The starting design was an 85-residue minibinder set against a bacterial aminoglycoside N(6')-acetyltransferase type 1, which it met mainly through its fourth and fifth helices and the region leading into its second.

Target sequence: MQIKELTSENVEALAHLFVELWPECTFETEFEYCKQILSKEDQTAFLIKQKDEYIAFAYLSLRNDFVEGATSYPIAYLEGIYVKESYRNTGLASKLIQRAEQWAKESGSSQLASDVEIDNEQSIQFHKKSGFLEENRIVCFIKDLKSG

Starting binder sequence: GLTVEQAIRMLRILANNPNPRRPVVARLFKQIKKAYGDDPEKMREIFRRYKEIFGEKAYRFRRAVAGVLKDRPELLRLFEEVLLE

Folding the sequences together gives this model.
Amino acid sequence: MQIKELTSENVEALAHLFVELWPECTFETEFEYCKQILSKEDQTAFLIKQKDEYIAFAYLSLRNDFVEGATSYPIAYLEGIYVKESYRNTGLASKLIQRAEQWAKESGSSQLASDVEIDNEQSIQFHKKSGFLEENRIVCFIKDLKSG
Amino acid sequence: GLTVEQAIRMLRILANNPNPRRPVVARLFKQIKKAYGDDPEKMREIFRRYKEIFGEKAYRFRRAVAGVLKDRPELLRLFEEVLLE
């Protein structure tokens, strides 16, 4: 098992993993997007390779827009993290987080931020176990008014 | 119904939000699809305005929009074409 940073040699593998995590997206679009990540200094990804297969990734960026809990900018942001189902619960996601923390520090960020949808309990617990603090949740209400 | 001008005004409001949220973007595109899903020229105009208005944020919210368009593959392809222009 090896952690490898995104390069031209593994960008196609990253796109396949992106589509596994986000199946509403197409491979063609995600492949072009992953190639664009390669050209940007404020983004990267780390992949885990087992034998000849890429089985996990963390996708990272530096953000300058508002982030809950940020105390300085730019702030490192975990944009996505994914481990293939058959490799889960073997410590791979934790290794990716450790590498992401290192990248954040190398990039001049004293924090690593992320977000999770409120109904994704597994990811919420993973973030808490990884040392993230929950900064905010919201439940929004709206009432449509009828005339007359 | 939702007019194109109202949809674009909503896009500007969402893009200026300091804490943009994927479900709100998705909800707007559900309304747009309901109003204009059978009018590909208007859909293309709205997708181009989304990309223009959101700028770098447009790709951040792509999966929220793609999720709304999942049941209309031709609209999803159109959206993806606009994103890659």

All structures and binding effects described here were predicted by computer, and none was measured in a laboratory.

On binder helix 4, Y59 and R62 lay against target Y33, R63 against target W22, and A66 against target E24. Binder R60 and R62 formed salt bridges with target D65 and E30, respectively. On helix 5, E80 hydrogen-bonded to target T26 and T29, while L84 rested on target E32. Nearer the binder's N-terminus, N19 touched target F66, R21 touched target I138, and R22 paired with target D115. Each step changed the baseline, meaning the best design so far, and was compared with it.

The first step made the change R21K, in the loop before binder helix 2, and predicted binding was about the same. Lysine leaned on target I138 just as arginine had. Both residues carry a positive charge at the end of a flexible hydrocarbon stem, and either stem could apparently supply this contact. The starting design remained the baseline.

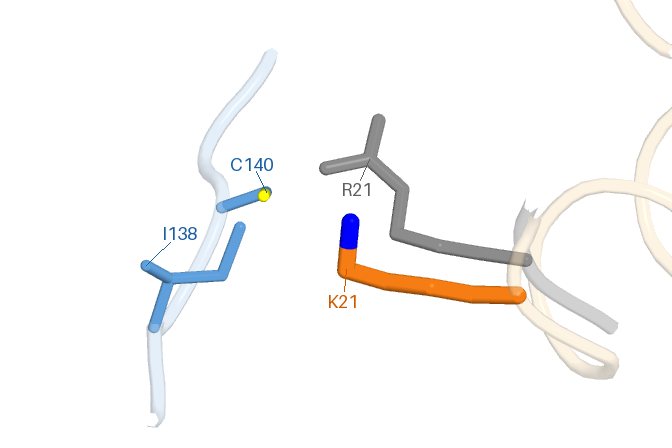
R21K is shown beside target I138 and C140, with the old side chain in gray, the new one in orange and the target's residues in blue. Each close-up shows one of several predicted models, with close polar atoms joined by dashes; some don't hold up in repeat predictions, and the text doesn't count them.

With R62F, on binder helix 4, the complex was predicted to be far more stable. Arginine had bridged to target E30 and lain against target Y33. Phenylalanine gave up the salt bridge but fitted against target C25, E30 and Y33 together. Meanwhile, binder R63 took over the pairing with E30, and binder E80 gained contact with C25. The likely explanation was that a flat, nonpolar ring filled this patch better, while a neighbor still met the need for a positive charge. R62F entered the baseline.

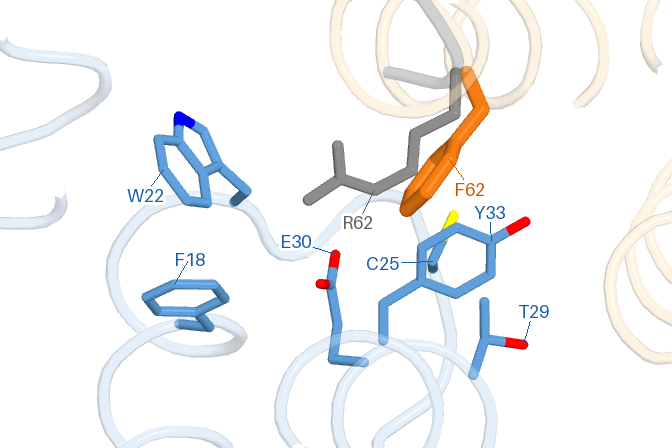
R62F is shown among target F18, W22, C25, T29, E30 and Y33.

The predicted affinity of the R60Y variant, also changed on helix 4, came out behind the baseline. Binder R60 had sat close to the like charge of target R63 but had formed a salt bridge with target D65. Tyrosine removed the repulsion, hydrogen-bonded to that target arginine and reached target E79. However, the bridge disappeared, as did the contact between binder K57 and target D65. The hold on D65 seemed to be worth more than the new contacts, and R60 was retained.

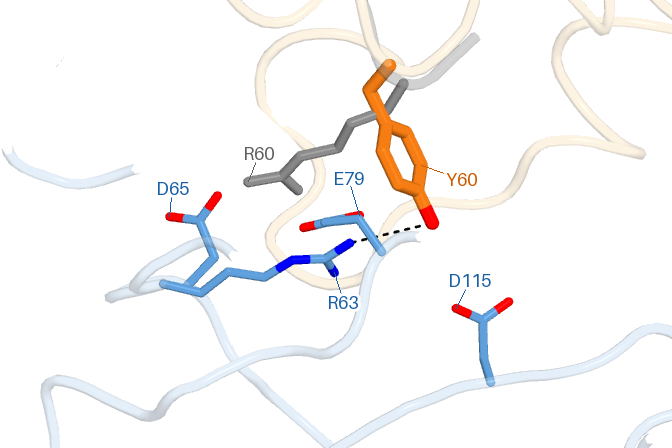
R60Y is shown with target R63, D65, E79 and D115.

The next step combined M10N, on binder helix 1, with G67H, on helix 4, and the variant was predicted to perform better than the baseline. Position 10 had no steady contact with the target in either form. At position 67, glycine had only grazed target E24, whereas histidine lay against it and formed a hydrogen bond. A backbone hydrogen bond also appeared between binder P18 and target F66. Histidine offered a plausible explanation, since its ring can donate a hydrogen bond to a carboxylate, but neither change was tested alone. Both were carried forward.

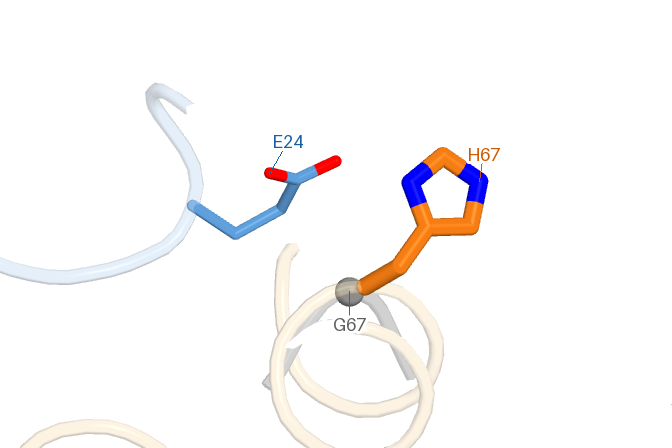
G67H is shown next to target E24.

F62N, on helix 4, was a large loss for predicted binding. Where phenylalanine had covered target C25, E30 and Y33, the shorter, polar asparagine made no lasting contact, and binder E80 lost its hydrogen bond to target T29. Asparagine provided neither the ring's broad surface nor the original arginine's reach and charge, which probably left the patch unfilled. The baseline kept F62.

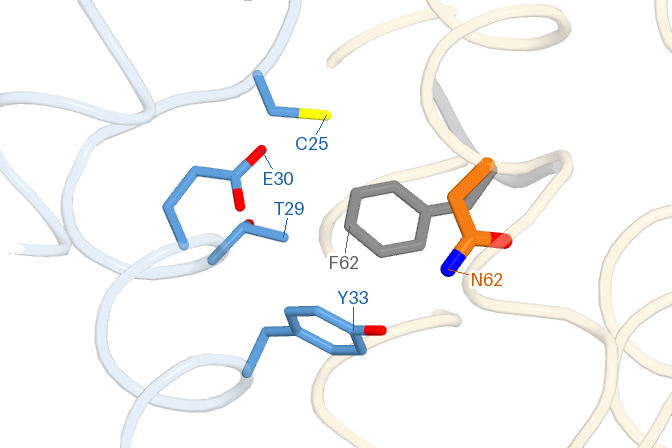
F62N is shown with target C25, T29, E30 and Y33.

Binding after N19D, in the loop before binder helix 2, was predicted to be weaker. Aspartate still touched target F66 but lost the hydrogen bond that asparagine had made to that residue's backbone. The two side chains are nearly the same shape, yet only asparagine has an amide group that can donate a hydrogen bond. That difference may have mattered, as may the added negative charge near an acidic target loop. N19 stayed.

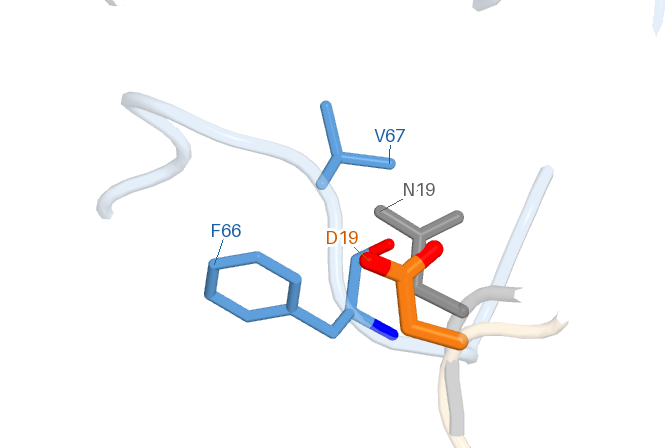
N19D is shown beside target F66 and V67.

When the binder acquired A66G, on helix 4, the modelled complex became much less stable. Alanine's methyl group had rested on target E24, which glycine scarcely reached, and the backbone hydrogen bond from binder P18 to target F66 was also lost. Glycine makes a helix more flexible, so the cost may have come from a less settled binding helix as well as from the missing methyl group. The change was discarded.

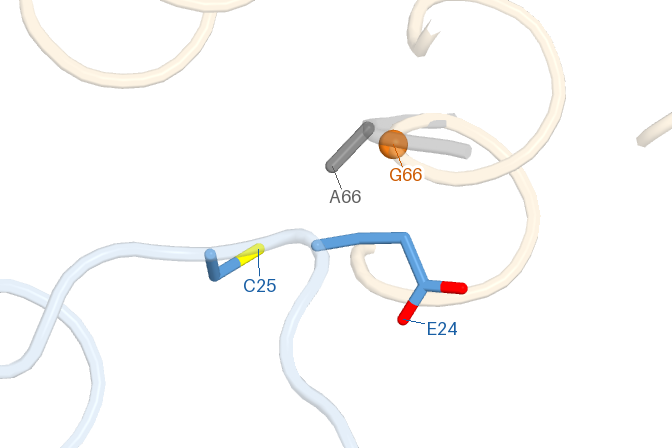
A66G is shown with target E24 and C25.

In predicted affinity, the variant carrying L83F on helix 5 fell far behind the baseline. Leucine had only brushed target T29 and Y33, and phenylalanine held no steady contact at all. That small local difference did not explain so large an effect. Elsewhere, however, binder F62 lost contact with target E30, A66 with target E24, and P18 with the backbone of target F66, suggesting that the bulkier ring disturbed how the binder was seated. L83 was kept.

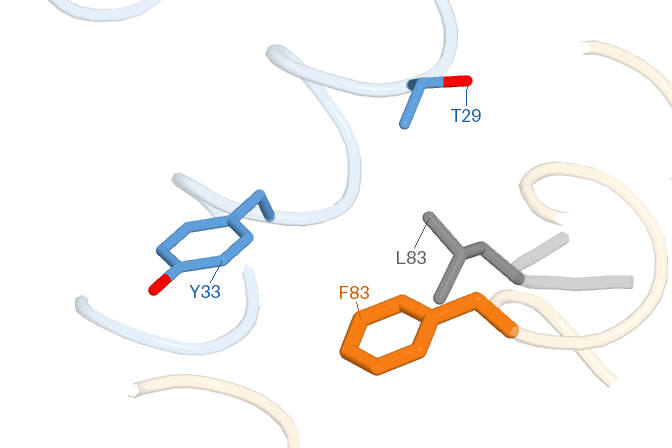
L83F is shown near target T29 and Y33.

Against the target, the variant with R63Y on binder helix 4 was predicted to perform far worse than the baseline. Arginine had lain on target W22 and formed a salt bridge with target E30. Tyrosine kept W22, added target C25 and Y33, and hydrogen-bonded to E30, but it could not replace the charge. Binder F62 also lost its contact with E30, and binder E80 a hydrogen bond to target T26. A second ring may have crowded the patch that F62 already occupied, a reminder that touching more residues need not mean a better fit. The arginine remained.

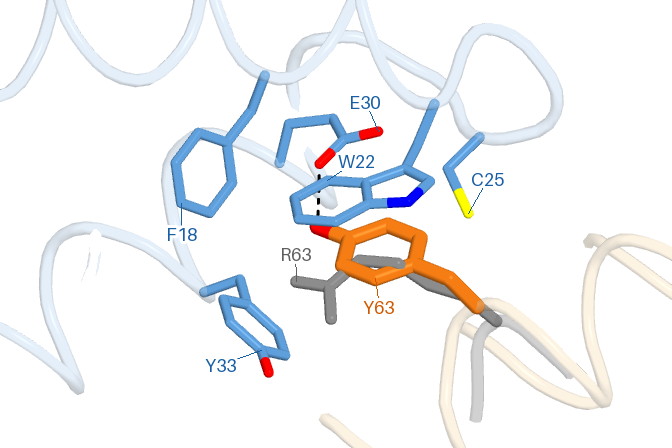
R63Y is shown among target F18, W22, C25, E30 and Y33.

A58E, on helix 4, counted as a gain for predicted binding. Alanine had made no steady contact with the target. The longer glutamate lay against target Y33 and hydrogen-bonded to it, while binder Y59 gained contact with target Q43. A carboxylate is a good acceptor for a tyrosine hydroxyl, which probably explained why an acid suited this spot despite the target's many acidic residues. A58E joined the baseline.

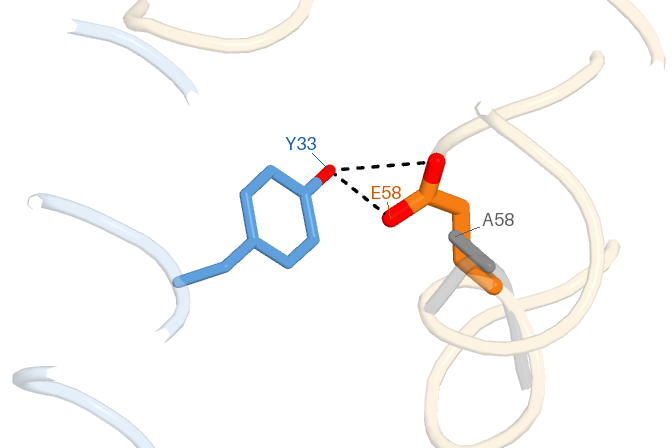
A58E is shown next to target Y33.

Binding after the paired changes R22Q, on binder helix 2, and F62K, on helix 4, was predicted to be far weaker. Glutamine escaped the nearby positive charge of target R63 but lost the salt bridge to target D115 and only skimmed target E117. Lysine bridged to target E30 and touched target Y33 but left target C25 uncovered, much like the original arginine at position 62. The earlier steps made the loss of the ring a likely contributor, although the two effects could not be separated. Neither change was adopted.

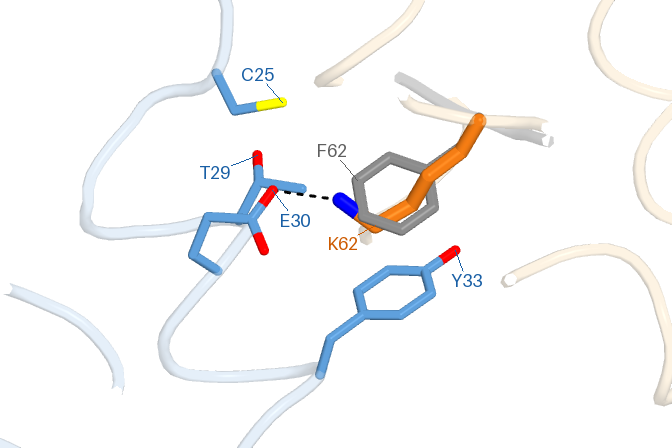
F62K is shown with target C25, T29, E30 and Y33.

With K57E, in the loop before binder helix 4, the complex was expected to be less stable. Lysine had been in marginal contact with target D65, whereas glutamate had no steady partner, and binder Y59 lost its hydrogen bond to target E79. Charges act beyond direct contact, so placing an acid near D65 plausibly turned a mild attraction into repulsion. The baseline retained K57.

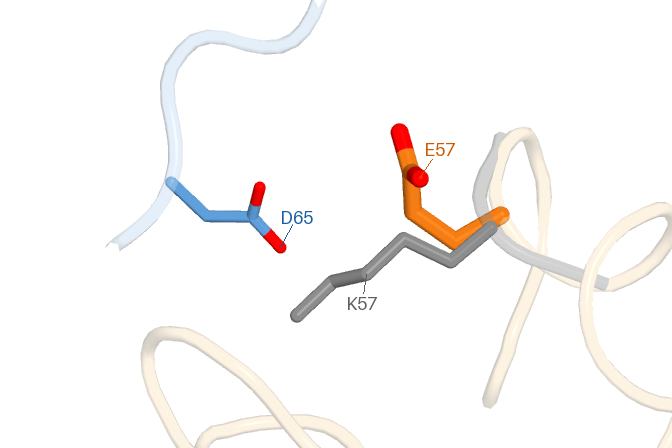
K57E is shown near target D65.

The computed affinity of a variant combining N17D, in the loop before binder helix 2, with L76F, on helix 5, came out about even with the baseline. Position 17 had no steady target contact before or after. Leucine at 76 had hardly touched target E24, while phenylalanine spread across target E24, C25 and T26. Binder E80 lost its own contact with C25, so the ring may partly have traded one contact for another. The baseline was unchanged.

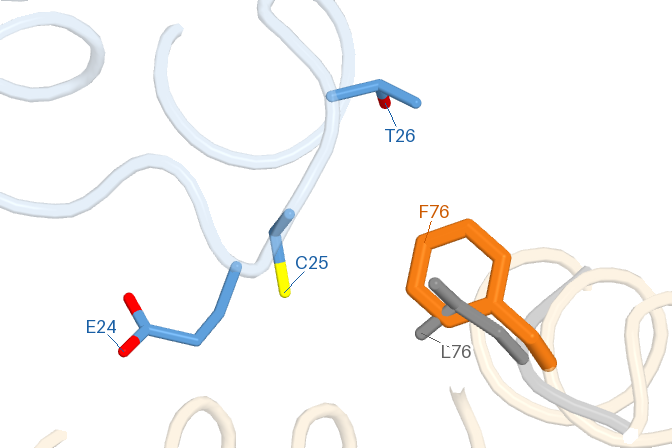
L76F is shown with target E24, C25 and T26.

The V24S variant, changed on binder helix 2, was predicted to perform on par with the baseline. Neither valine nor the smaller, polar serine engaged the target, and no other contacts shifted. The position appeared to lie outside the interface, and the change was not carried forward.

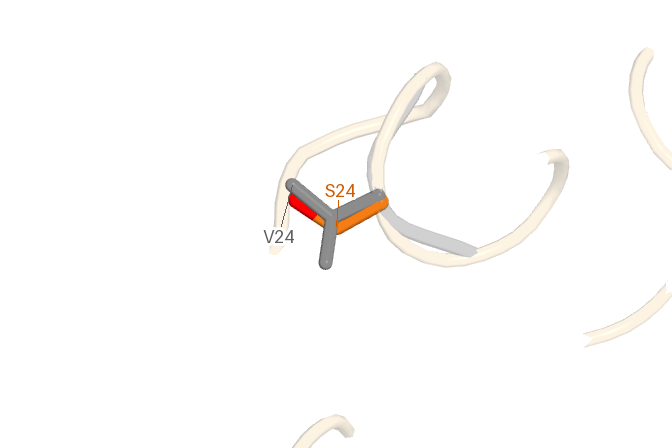
V24S is shown with no target residue close enough to be drawn.

N17D on its own made no appreciable difference to predicted binding. This binder loop position again had no lasting contact with the target, although binder H67 regained a hydrogen bond to target E24 that came and went between models. The same substitution had been costly at position 19, probably because that side chain met the target directly. N17 was left in place.

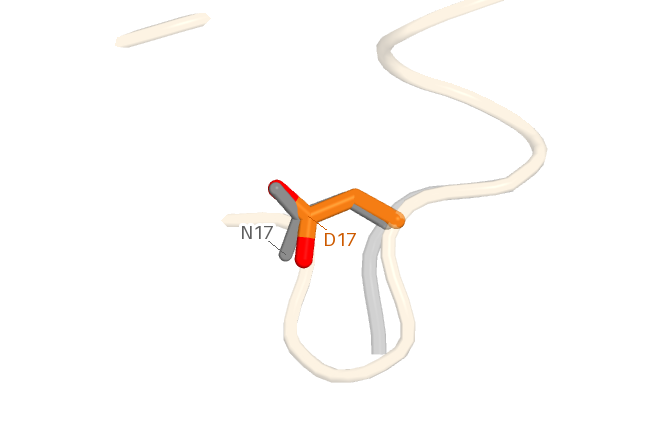
N17D is shown with no target residue near enough to appear.

Binding after N19D, in the same loop, together with E80Q, on helix 5, was predicted to be weaker. In this baseline, binder N19 hydrogen-bonded to target E68, and aspartate replaced that bond with an encounter between like charges. Glutamine at 80 preserved the contacts with target C25, T26 and T29 and added a hydrogen bond to the backbone of target E24. Because N19D had already been unfavorable on an earlier baseline, it was the likelier cause, but the effect of E80Q alone remained unknown. Both were set aside.

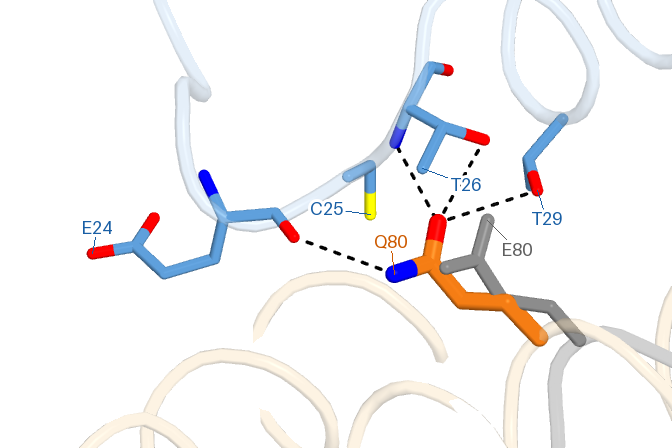
E80Q is shown with target E24, C25, T26 and T29.

The best design overall carried M10N, A58E, R62F and G67H. It was predicted to bind far better than the starting design, and its interface was modelled with confidence.

Final binder sequence: GLTVEQAIRNLRILANNPNPRRPVVARLFKQIKKAYGDDPEKMREIFRRYKEIFGEKEYRFFRAVAHVLKDRPELLRLFEEVLLE

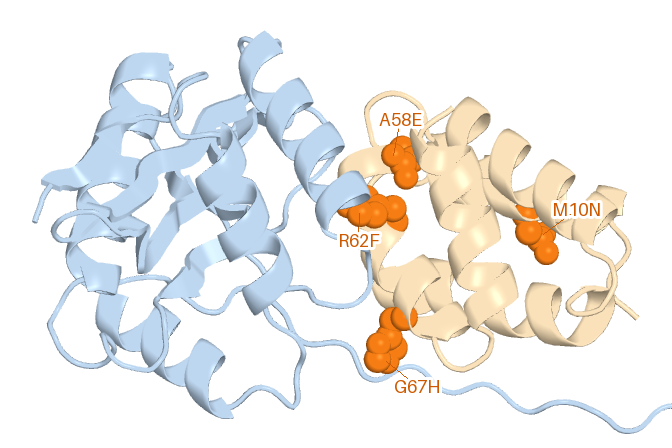
The whole final complex is shown with the target in pale blue, the binder in pale orange and the side chains that differ from the start as orange spheres.

For this target, the predictions favored an interface centered on binder helix 4. They favored an aromatic ring at 62 against target C25, E30 and Y33, with arginines at 60 and 63 pairing with target D65 and E30. Around these, glutamate at 58 and tyrosine at 59 engaged target Y33, alanine was preferred to glycine at 66, and histidine at 67 met target E24, though its separate value was not established. Flanking contacts came from binder E80 at target T26 and T29, binder R22 at target D115, and asparagine at 19 beside target F66 and E68. Either arginine or lysine served at 21, and positions 17 and 24 tolerated the substitutions tried. The predictions argued against acids at 19 and 57, a small polar or positively charged side chain at 62, tyrosine in place of the arginine at 60 or 63, and a bulky ring at 83.